# Editing an antibody Fv against a TerB family protein

The target was a TerB family tellurite resistance protein from Cyanophyceae.

Target sequence, whose residues carry no prefix: MDIQRPNAQPLSPDDELQLSKLKATIERAIADGRITSQELQSIKAVMWADGKVMPQELDLIRTLIHEKIAKDELIYEWY

Starting Fv, numbered sequentially along each of its heavy (H:) and light (L:) chains: VH: EVQLQESGAELMKPGASVKISCKATGYNITFSFTEWIKQRPGHSLEWIGEIYPGLDMTYYNEKVKGKVTFTADASSNTAYMQLSSLTSEDSAVYYCARYDSERSYWGQGTTLTVSS VL: DIELTQSPATLSVTPGDSVSLSCRASQSVSNYLHWYQQKSHESPRLLIKYASTSMSGIPSRFSGSGSGTDFTLSINSVETEDFGVYFCQQSFSFPKTFGGGTKLDIK

The predicted pose of the binder on its target:
Amino acid sequence: MDIQRPNAQPLSPDDELQLSKLKATIERAIADGRITSQELQSIKAVMWADGKVMPQELDLIRTLIHEKIAKDELIYEWY
Amino acid sequence: EVQLQESGAELMKPGASVKISCKATGYNITFSFTEWIKQRPGHSLEWIGEIYPGLDMTYYNEKVKGKVTFTADASSNTAYMQLSSLTSEDSAVYYCARYDSERSYWGQGTTLTVSS
Amino acid sequence: DIELTQSPATLSVTPGDSVSLSCRASQSVSNYLHWYQQKSHESPRLLIKYASTSMSGIPSRFSGSGSGTDFTLSINSVETEDFGVYFCQQSFSFPKTFGGGTKLDIK
Repeated sequence: MDIQRPNAQPLSPDDELQLSKLKATIERAIADGRITSQELQSIKAVMWADGKVMPQELDLIRTLIHEKIAKDELIYEWY
Repeated sequence: EVQLQESGAELMKPGASVKISCKATGYNITFSFTEWIKQRPGHSLEWIGEIYPGLDMTYYNEKVKGKVTFTADASSNTAYMQLSSLTSEDSAVYYCARYDSERSYWGQGTTLTVSS
Repeated sequence: DIELTQSPATLSVTPGDSVSLSCRASQSVSNYLHWYQQKSHESPRLLIKYASTSMSGIPSRFSGSGSGTDFTLSINSVETEDFGVYFCQQSFSFPKTFGGGTKLDIK
């Protein structure tokens, strides 16, 4: 009988909550196909709220902002 | 078409500093992550860190704390990595890279040689 | 740091053989495991992201599987252009880390 525990959880509940908050914040900001400098600062503030950044949070920035701007699906407005 | 062009090979003395450039074409570096990766001869790849200029975000591998600085210049669409206080352990090929959902794009590599 | 252990270190094969390359993580990385190919004197190239998703333009003979701590890159019917070094890389936690590589050599 194997006495070792099976696979560890991929993310902690607190980390999953943080990721969900970040995703919701980004989705609200990009809903109209535009993202402003002020909205980027709000996203950054949410990411750093607990003093750390996870790779999964950077993946959200890559998929929801970086790639969408590259495909002309999202427009950055510096106002 | 996306391309990354790095600066040429460097021969440096210990204690010096060097700045490696990564010029991007086909996309805007301000709204992309630029990755920096080190490869010493006969060794695996080592992640140095990444920068997203538009968010003023820079993340470094703890192992390079105080040695490496990332910057970017929007007008030239170029990312930079500066290495300071060079030692023989810094002799390596350095890559810049960018990923999207379809492909990875890599610079050709910059060979840095540090000799006394 | 999460350590990735690749085996074997070297794998010598004849073109047409099918092979499996192993990557084991020191702790679970979920599916945040990616595979790269590096040919001699070339930059690395991402083949497979998130354990099993092929990147655009990657031949169908490459496939990835696994989750948690044990991952496999499979190459069905190796071609001469496939010889080189293969690295796994995790992006589950910082710092991102690479395995030591498996060299695929002609027999």

Every structure and binding outcome described here was predicted by computation, not measured.

## Design 1: H:M57Q

H:M57Q, in CDR-H2, was inferior by the score to the starting Fv, which remained the template, the best design so far and the basis for the next edit. Glutamine put a polar amide in place of a hydrophobic thioether. Neither Fv had a reliable binding pose, so contacts could not explain the difference.

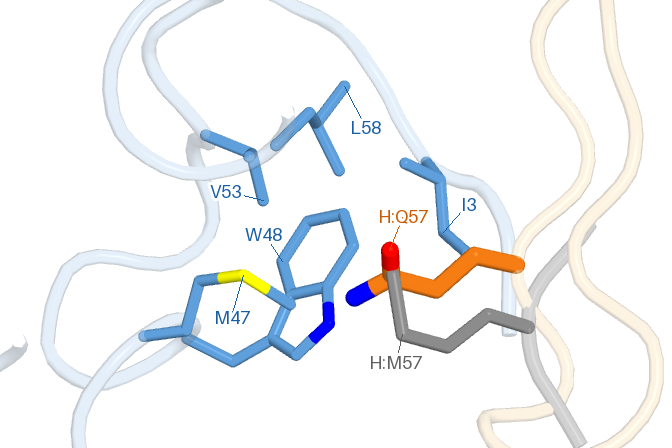
H:M57Q is shown with the old side chain in gray, the new one in orange, and target residues including M47, W48 and V53 in blue. Only one of the repeated predictions is pictured each time, with dashes for its possible hydrogen bonds; the text goes by what most predictions agree on, which may be fewer bonds.

## Design 2: H:F33Y

The CDR-H1 edit H:F33Y was predicted to be damaging. It kept the aromatic ring and added a hydroxyl capable of hydrogen bonding, but the pose stayed uncertain and no partner could be assigned to that group.

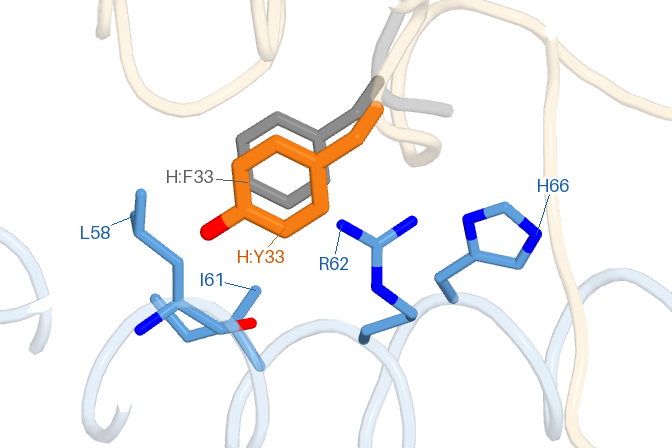
H:F33Y is shown with target residues L58, I61, R62 and H66.

## Design 3: L:S28R/L:Y32K

L:S28R/L:Y32K placed two positive charges in CDR-L1 and was inferior by the score. Long, flexible side chains replaced a small serine and an aromatic ring. The complex remained ill defined, and the effects of the two edits could not be separated.

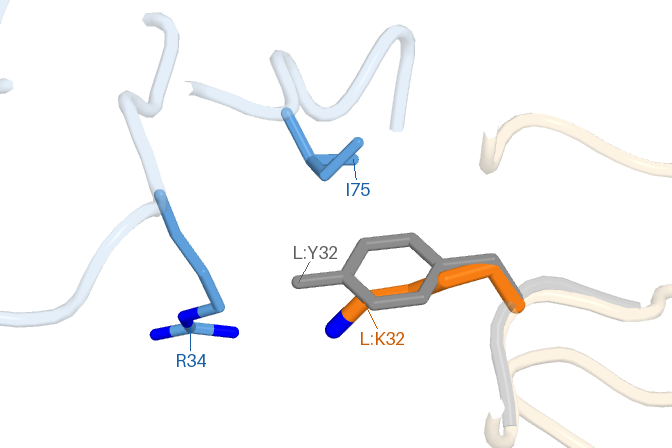
L:Y32K appears with target R34 and I75, with the old binder overlaid on the new pose.

## Design 4: H:S101D

In CDR-H3, H:S101D was predicted to be damaging. A neutral hydroxyl became a negatively charged carboxylate, whose surroundings were too uncertain to suggest a cause. Serine was kept.

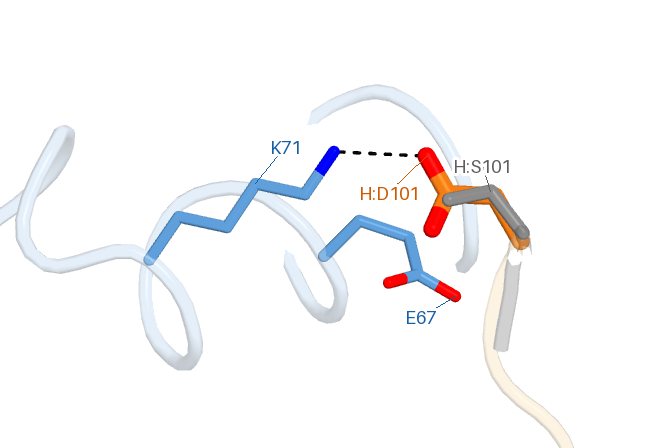
H:S101D is drawn with target E67 and K71.

## Design 5: L:Y50L

With L:Y50L in CDR-L2, the design was inferior to the template by the score. Leucine offered neither tyrosine's flat ring nor its hydroxyl, but without a dependable pose it was unclear whether either loss mattered.

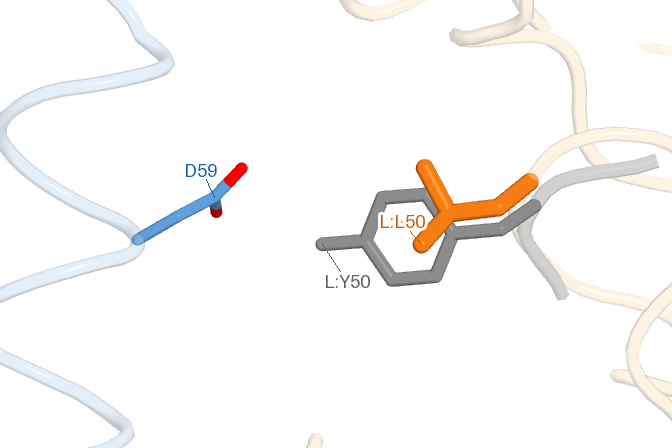
L:Y50L is shown with target D59.

## Design 6: H:E50W/H:S101K

The pair H:E50W/H:S101K was predicted to be damaging. It exchanged an acid in CDR-H2 for a bulky indole and added a positive charge to CDR-H3. The Fv still found no clear placement, and neither edit could be blamed individually.

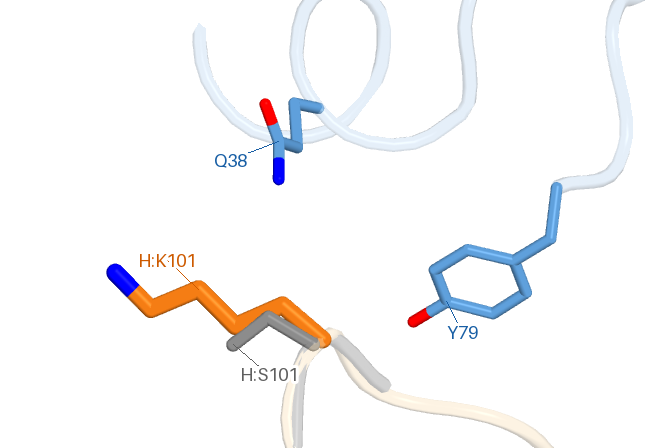
H:S101K appears with target Q38 and Y79, with the old binder overlaid on the new pose.

## Design 7: H:L55N

H:L55N, in CDR-H2, came out inferior by the score. Asparagine is close to leucine in size, so the main change was from hydrophobic to polar. No trustworthy contacts were available to explain the result.

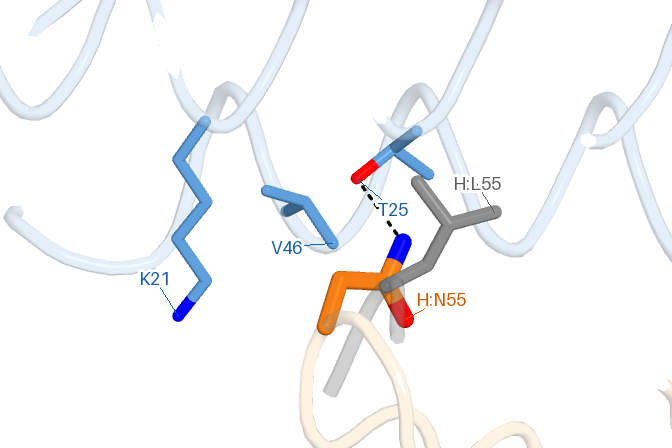
H:L55N appears with target K21, T25 and V46, with the old binder overlaid on the new pose.

## Design 8: H:E50R/L:Y32S

Together, H:E50R/L:Y32S were predicted to be damaging. One reversed a charge in CDR-H2, and the other removed an aromatic ring from CDR-L1. The pose remained unresolved, leaving the cause open, and the starting Fv was still the template.

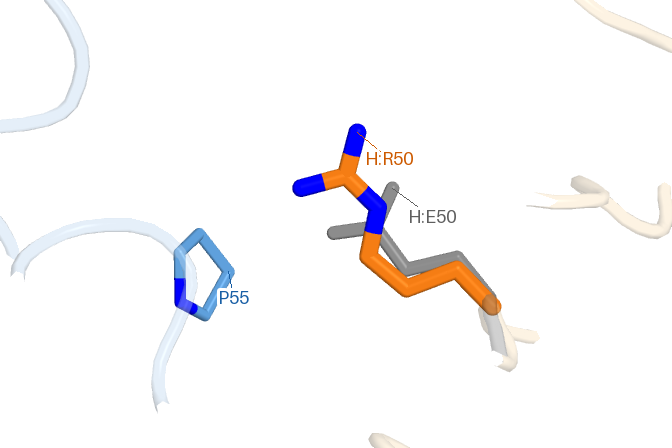
H:E50R appears with target P55, with the old binder overlaid on the new pose.

## Design 9: H:G54L

H:G54L, in CDR-H2, was superior by the score and became the template. Where glycine had offered no side chain, leucine rested against L40, in a target helix, and Y76, in a strand. The complex now had a well-defined predicted pose. A plausible inference is that covering this hydrophobic patch anchored the Fv, although replacing a flexible glycine may also have steadied the loop.

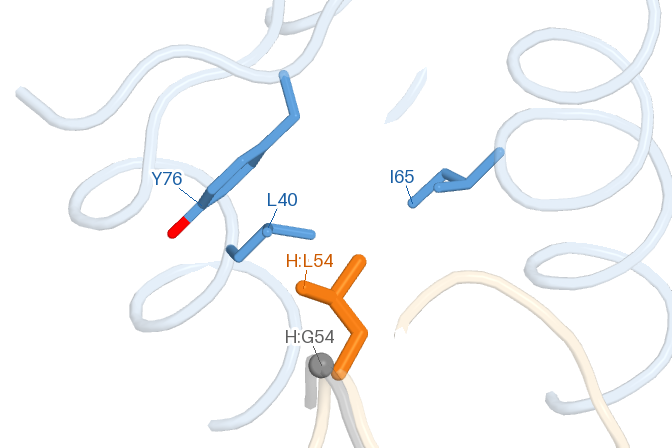
H:G54L is shown with target L40, I65 and Y76.

## Design 10: L:Y32R

On the new template, the CDR-L1 edit L:Y32R was predicted to be damaging. Tyrosine had lain against Q56, whereas with arginine the pose became uncertain. A neutral ring may suit that spot better than a flexible, charged side chain. The earlier lysine and serine designs fitted this reading, though each carried a second edit.

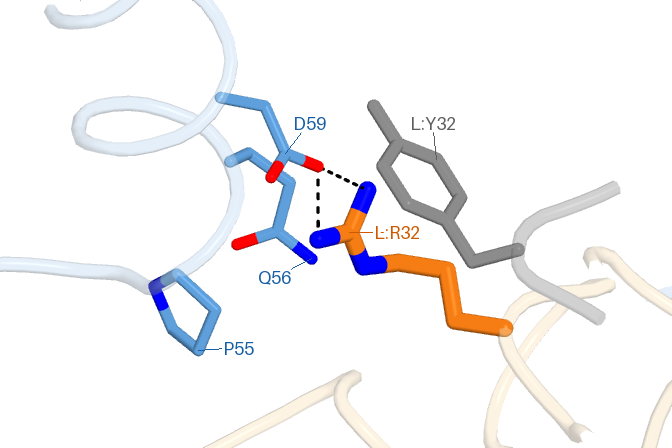
L:Y32R is drawn with target P55, Q56 and D59.

## Design 11: H:Y99L

H:Y99L, in CDR-H3, was inferior by the score. Tyrosine had only grazed R62 and H66, and leucine made no consistent target contact.

The neighbors changed more. H:F31 gained a backbone hydrogen bond to H66 and H:D100 came against R62, but H:F33 lost its packing with I61 and its backbone hydrogen bond to H66, while H:S101 lost its backbone hydrogen bond to E67. The tyrosine may therefore have helped position the loops despite touching little of the target.

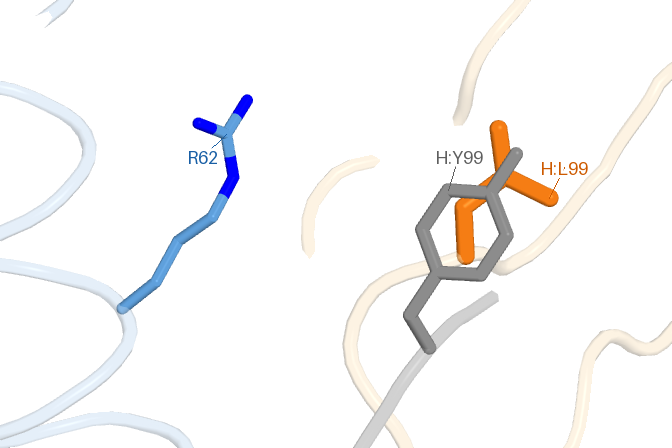
H:Y99L is shown with target R62.

## Design 12: H:L55V

The CDR-H2 edit H:L55V was predicted to be severely damaging. Leucine had nestled against L40 and I61 and made a backbone hydrogen bond to K44; with valine, the Fv no longer had a reliable placement. Valine is hydrophobic too, but is shorter and branches closer to the backbone. Taken with the asparagine design, this suggested that the position needed both nonpolar character and leucine's reach.

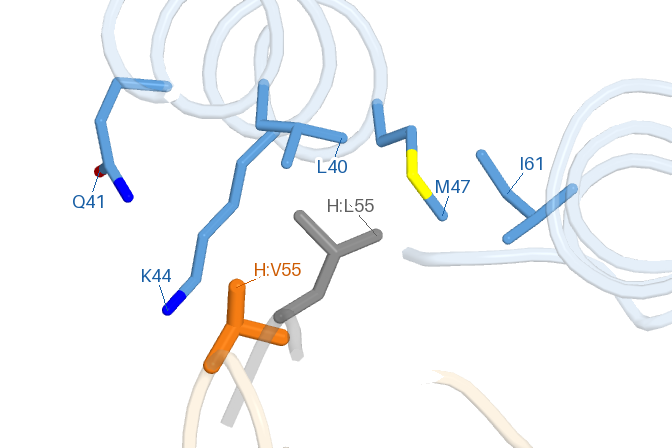
H:L55V is overlaid on the earlier design's pose, with target residues including L40, K44 and I61.

## Design 13: L:F92M

L:F92M, in CDR-L3, gave a design that was inferior by the score. Methionine preserved both the packing with L11 and the backbone hydrogen bond to Q56, so local contacts did not explain the outcome. Elsewhere, H:S32 gained a hydrogen bond to H66, while H:F33 lost its packing and backbone hydrogen bond with that histidine, possibly an unfavorable trade.

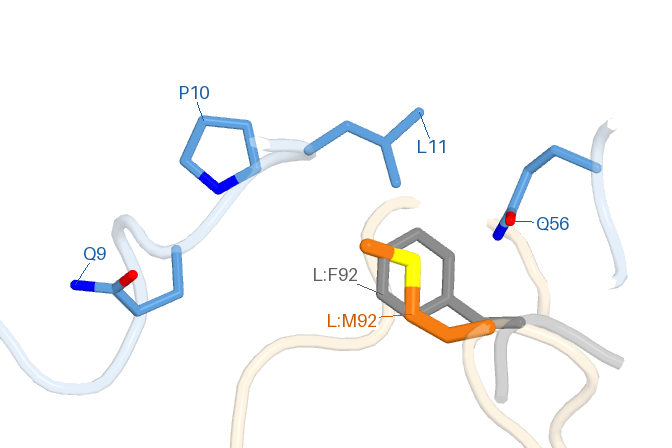
L:F92M is drawn with target Q9, P10, L11 and Q56.

## Design 14: H:F31L

In CDR-H1, H:F31L was predicted to be highly advantageous, and it joined H:G54L in the template. Leucine touched I69 and Y76, just as phenylalanine had.

The differences lay elsewhere. H:Y52 gained packing with L58 and a hydrogen bond to R62, and H:M57 reached K44. Meanwhile, H:F33 lost its I61 contact and its backbone hydrogen bond to H66, and H:E35 lost its salt bridge with R62. The smaller side chain may have let CDR-H2 settle more favorably, though these mixed changes did not fully explain so large a gain.

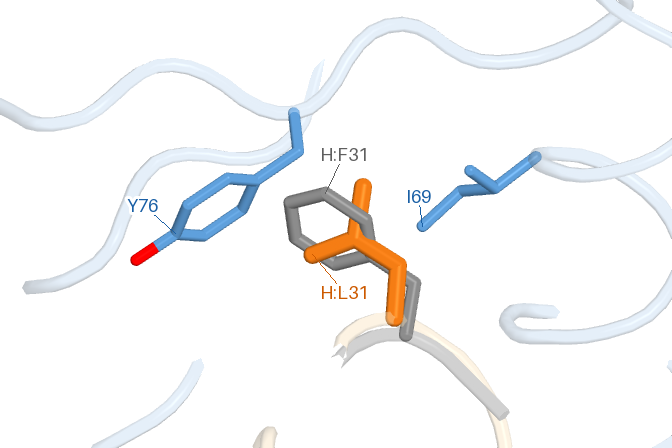
H:F31L is shown with target I69 and Y76.

## Design 15: H:L54F

H:L54F, in CDR-H2, was inferior to the template by the score. Phenylalanine kept leucine's contacts with L40 and Y76 and added I65, H66 and I69, while H:M57 lost touch with K44. Touching more residues did not mean a better fit: the rigid ring may have been too bulky for a site that suited leucine.

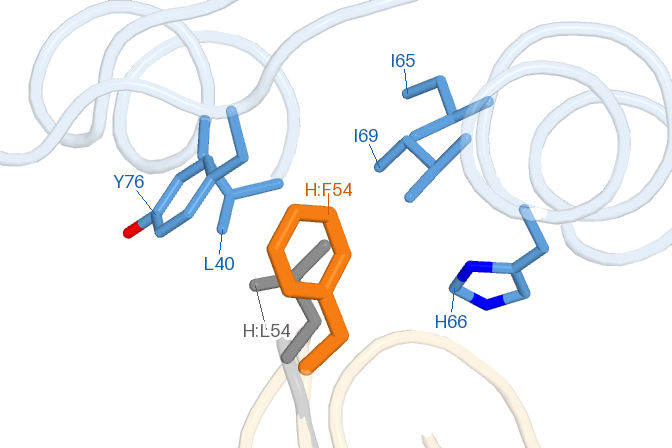
H:L54F is drawn with target L40, I65, H66, I69 and Y76.

## Design 16: H:T30K/H:F33Y

The CDR-H1 pair H:T30K/H:F33Y was predicted to be advantageous, and both edits entered the template. Neither H:T30 nor H:K30 made lasting contact with the target. H:F33 had packed against R62; tyrosine kept that contact, added a hydrogen bond to the same arginine and also touched H66. The salt bridge between H:E35 and R62 returned, while H:M57 lost its K44 contact.

A better polar network around R62 was a plausible explanation, but tyrosine could not be given sole credit. H:F33Y alone had been inferior on the starting Fv, so any benefit may have depended on the intervening edits or on H:T30K.

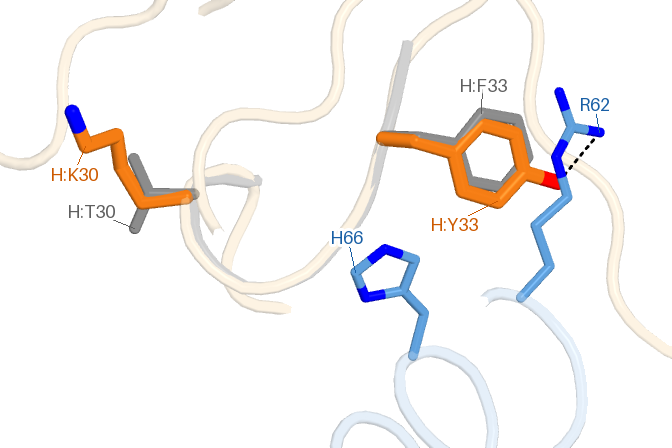
H:T30K/H:F33Y is shown with target R62 and H66.

## Design 17: H:E50R/H:L54I

H:E50R/H:L54I, both in CDR-H2, made the design far inferior by the score. Glutamate had formed a salt bridge with R62, and leucine had lain against L40, H66 and Y76. After the edits, no dependable pose remained. Arginine may have repelled R62, and both earlier designs that removed this glutamate had also been inferior. Those were paired edits too, however, and isoleucine's different branching could have contributed here.

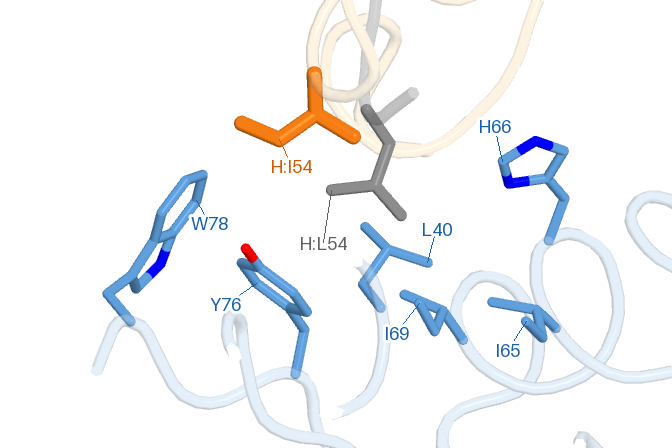
H:L54I is overlaid on the earlier design's pose, with target residues including L40, H66 and Y76.

## What the target wants from a binder

The best overall was design 16, which carried H:T30K/H:F31L/H:F33Y/H:G54L. It was far superior to the starting Fv by the score, and its interface was confidently predicted.

Final sequence: VH: EVQLQESGAELMKPGASVKISCKATGYNIKLSYTEWIKQRPGHSLEWIGEIYPLLDMTYYNEKVKGKVTFTADASSNTAYMQLSSLTSEDSAVYYCARYDSERSYWGQGTTLTVSS VL: DIELTQSPATLSVTPGDSVSLSCRASQSVSNYLHWYQQKSHESPRLLIKYASTSMSGIPSRFSGSGSGTDFTLSINSVETEDFGVYFCQQSFSFPKTFGGGTKLDIK

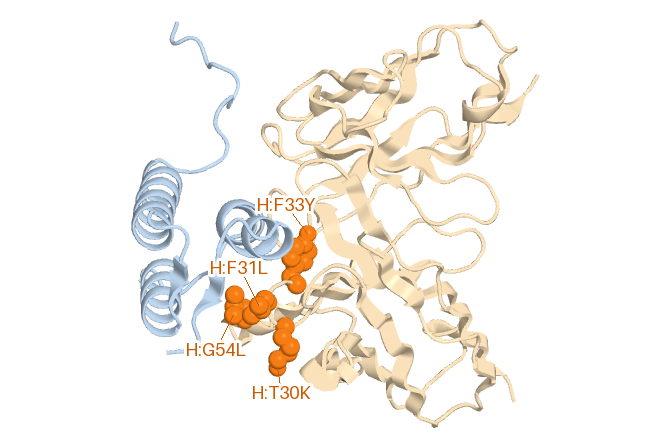
The whole final complex shows the target in pale blue, the binder in pale orange and the side chains that differ from the start as orange spheres.

The predictions favored medium-sized hydrophobic side chains over the target surface formed by L40, I61, I69 and Y76, supplied by H:L31, H:L54 and H:L55. H:M57 extended this nonpolar cover to M47, W48 and V53, and H:Y59 to V53 and L58.

Around R62, they favored acids and tyrosines: H:E35 and H:E50 formed salt bridges, while H:Y33 and H:Y52 combined packing with hydrogen bonds. The small, neutral H:S101 hydrogen-bonded to E67. The light chain contributed aromatic residues, with L:Y32 against Q56, L:Y50 hydrogen-bonded to D59, L:F92 against P10 and L11, and L:F94 against P55 and L58. Two like-charge pairs remained untested, H:D100 near E67 and L:K96 near R62.

The predictions disfavored phenylalanine in place of H:L31 or H:L54, shorter or polar replacements for H:L55, designs lacking the acid H:E50, and loss of the rings at H:Y99, L:Y32, L:Y50 or L:F92. They favored side chains sized to the hydrophobic patches, with acidic and hydrogen-bonding partners kept around R62.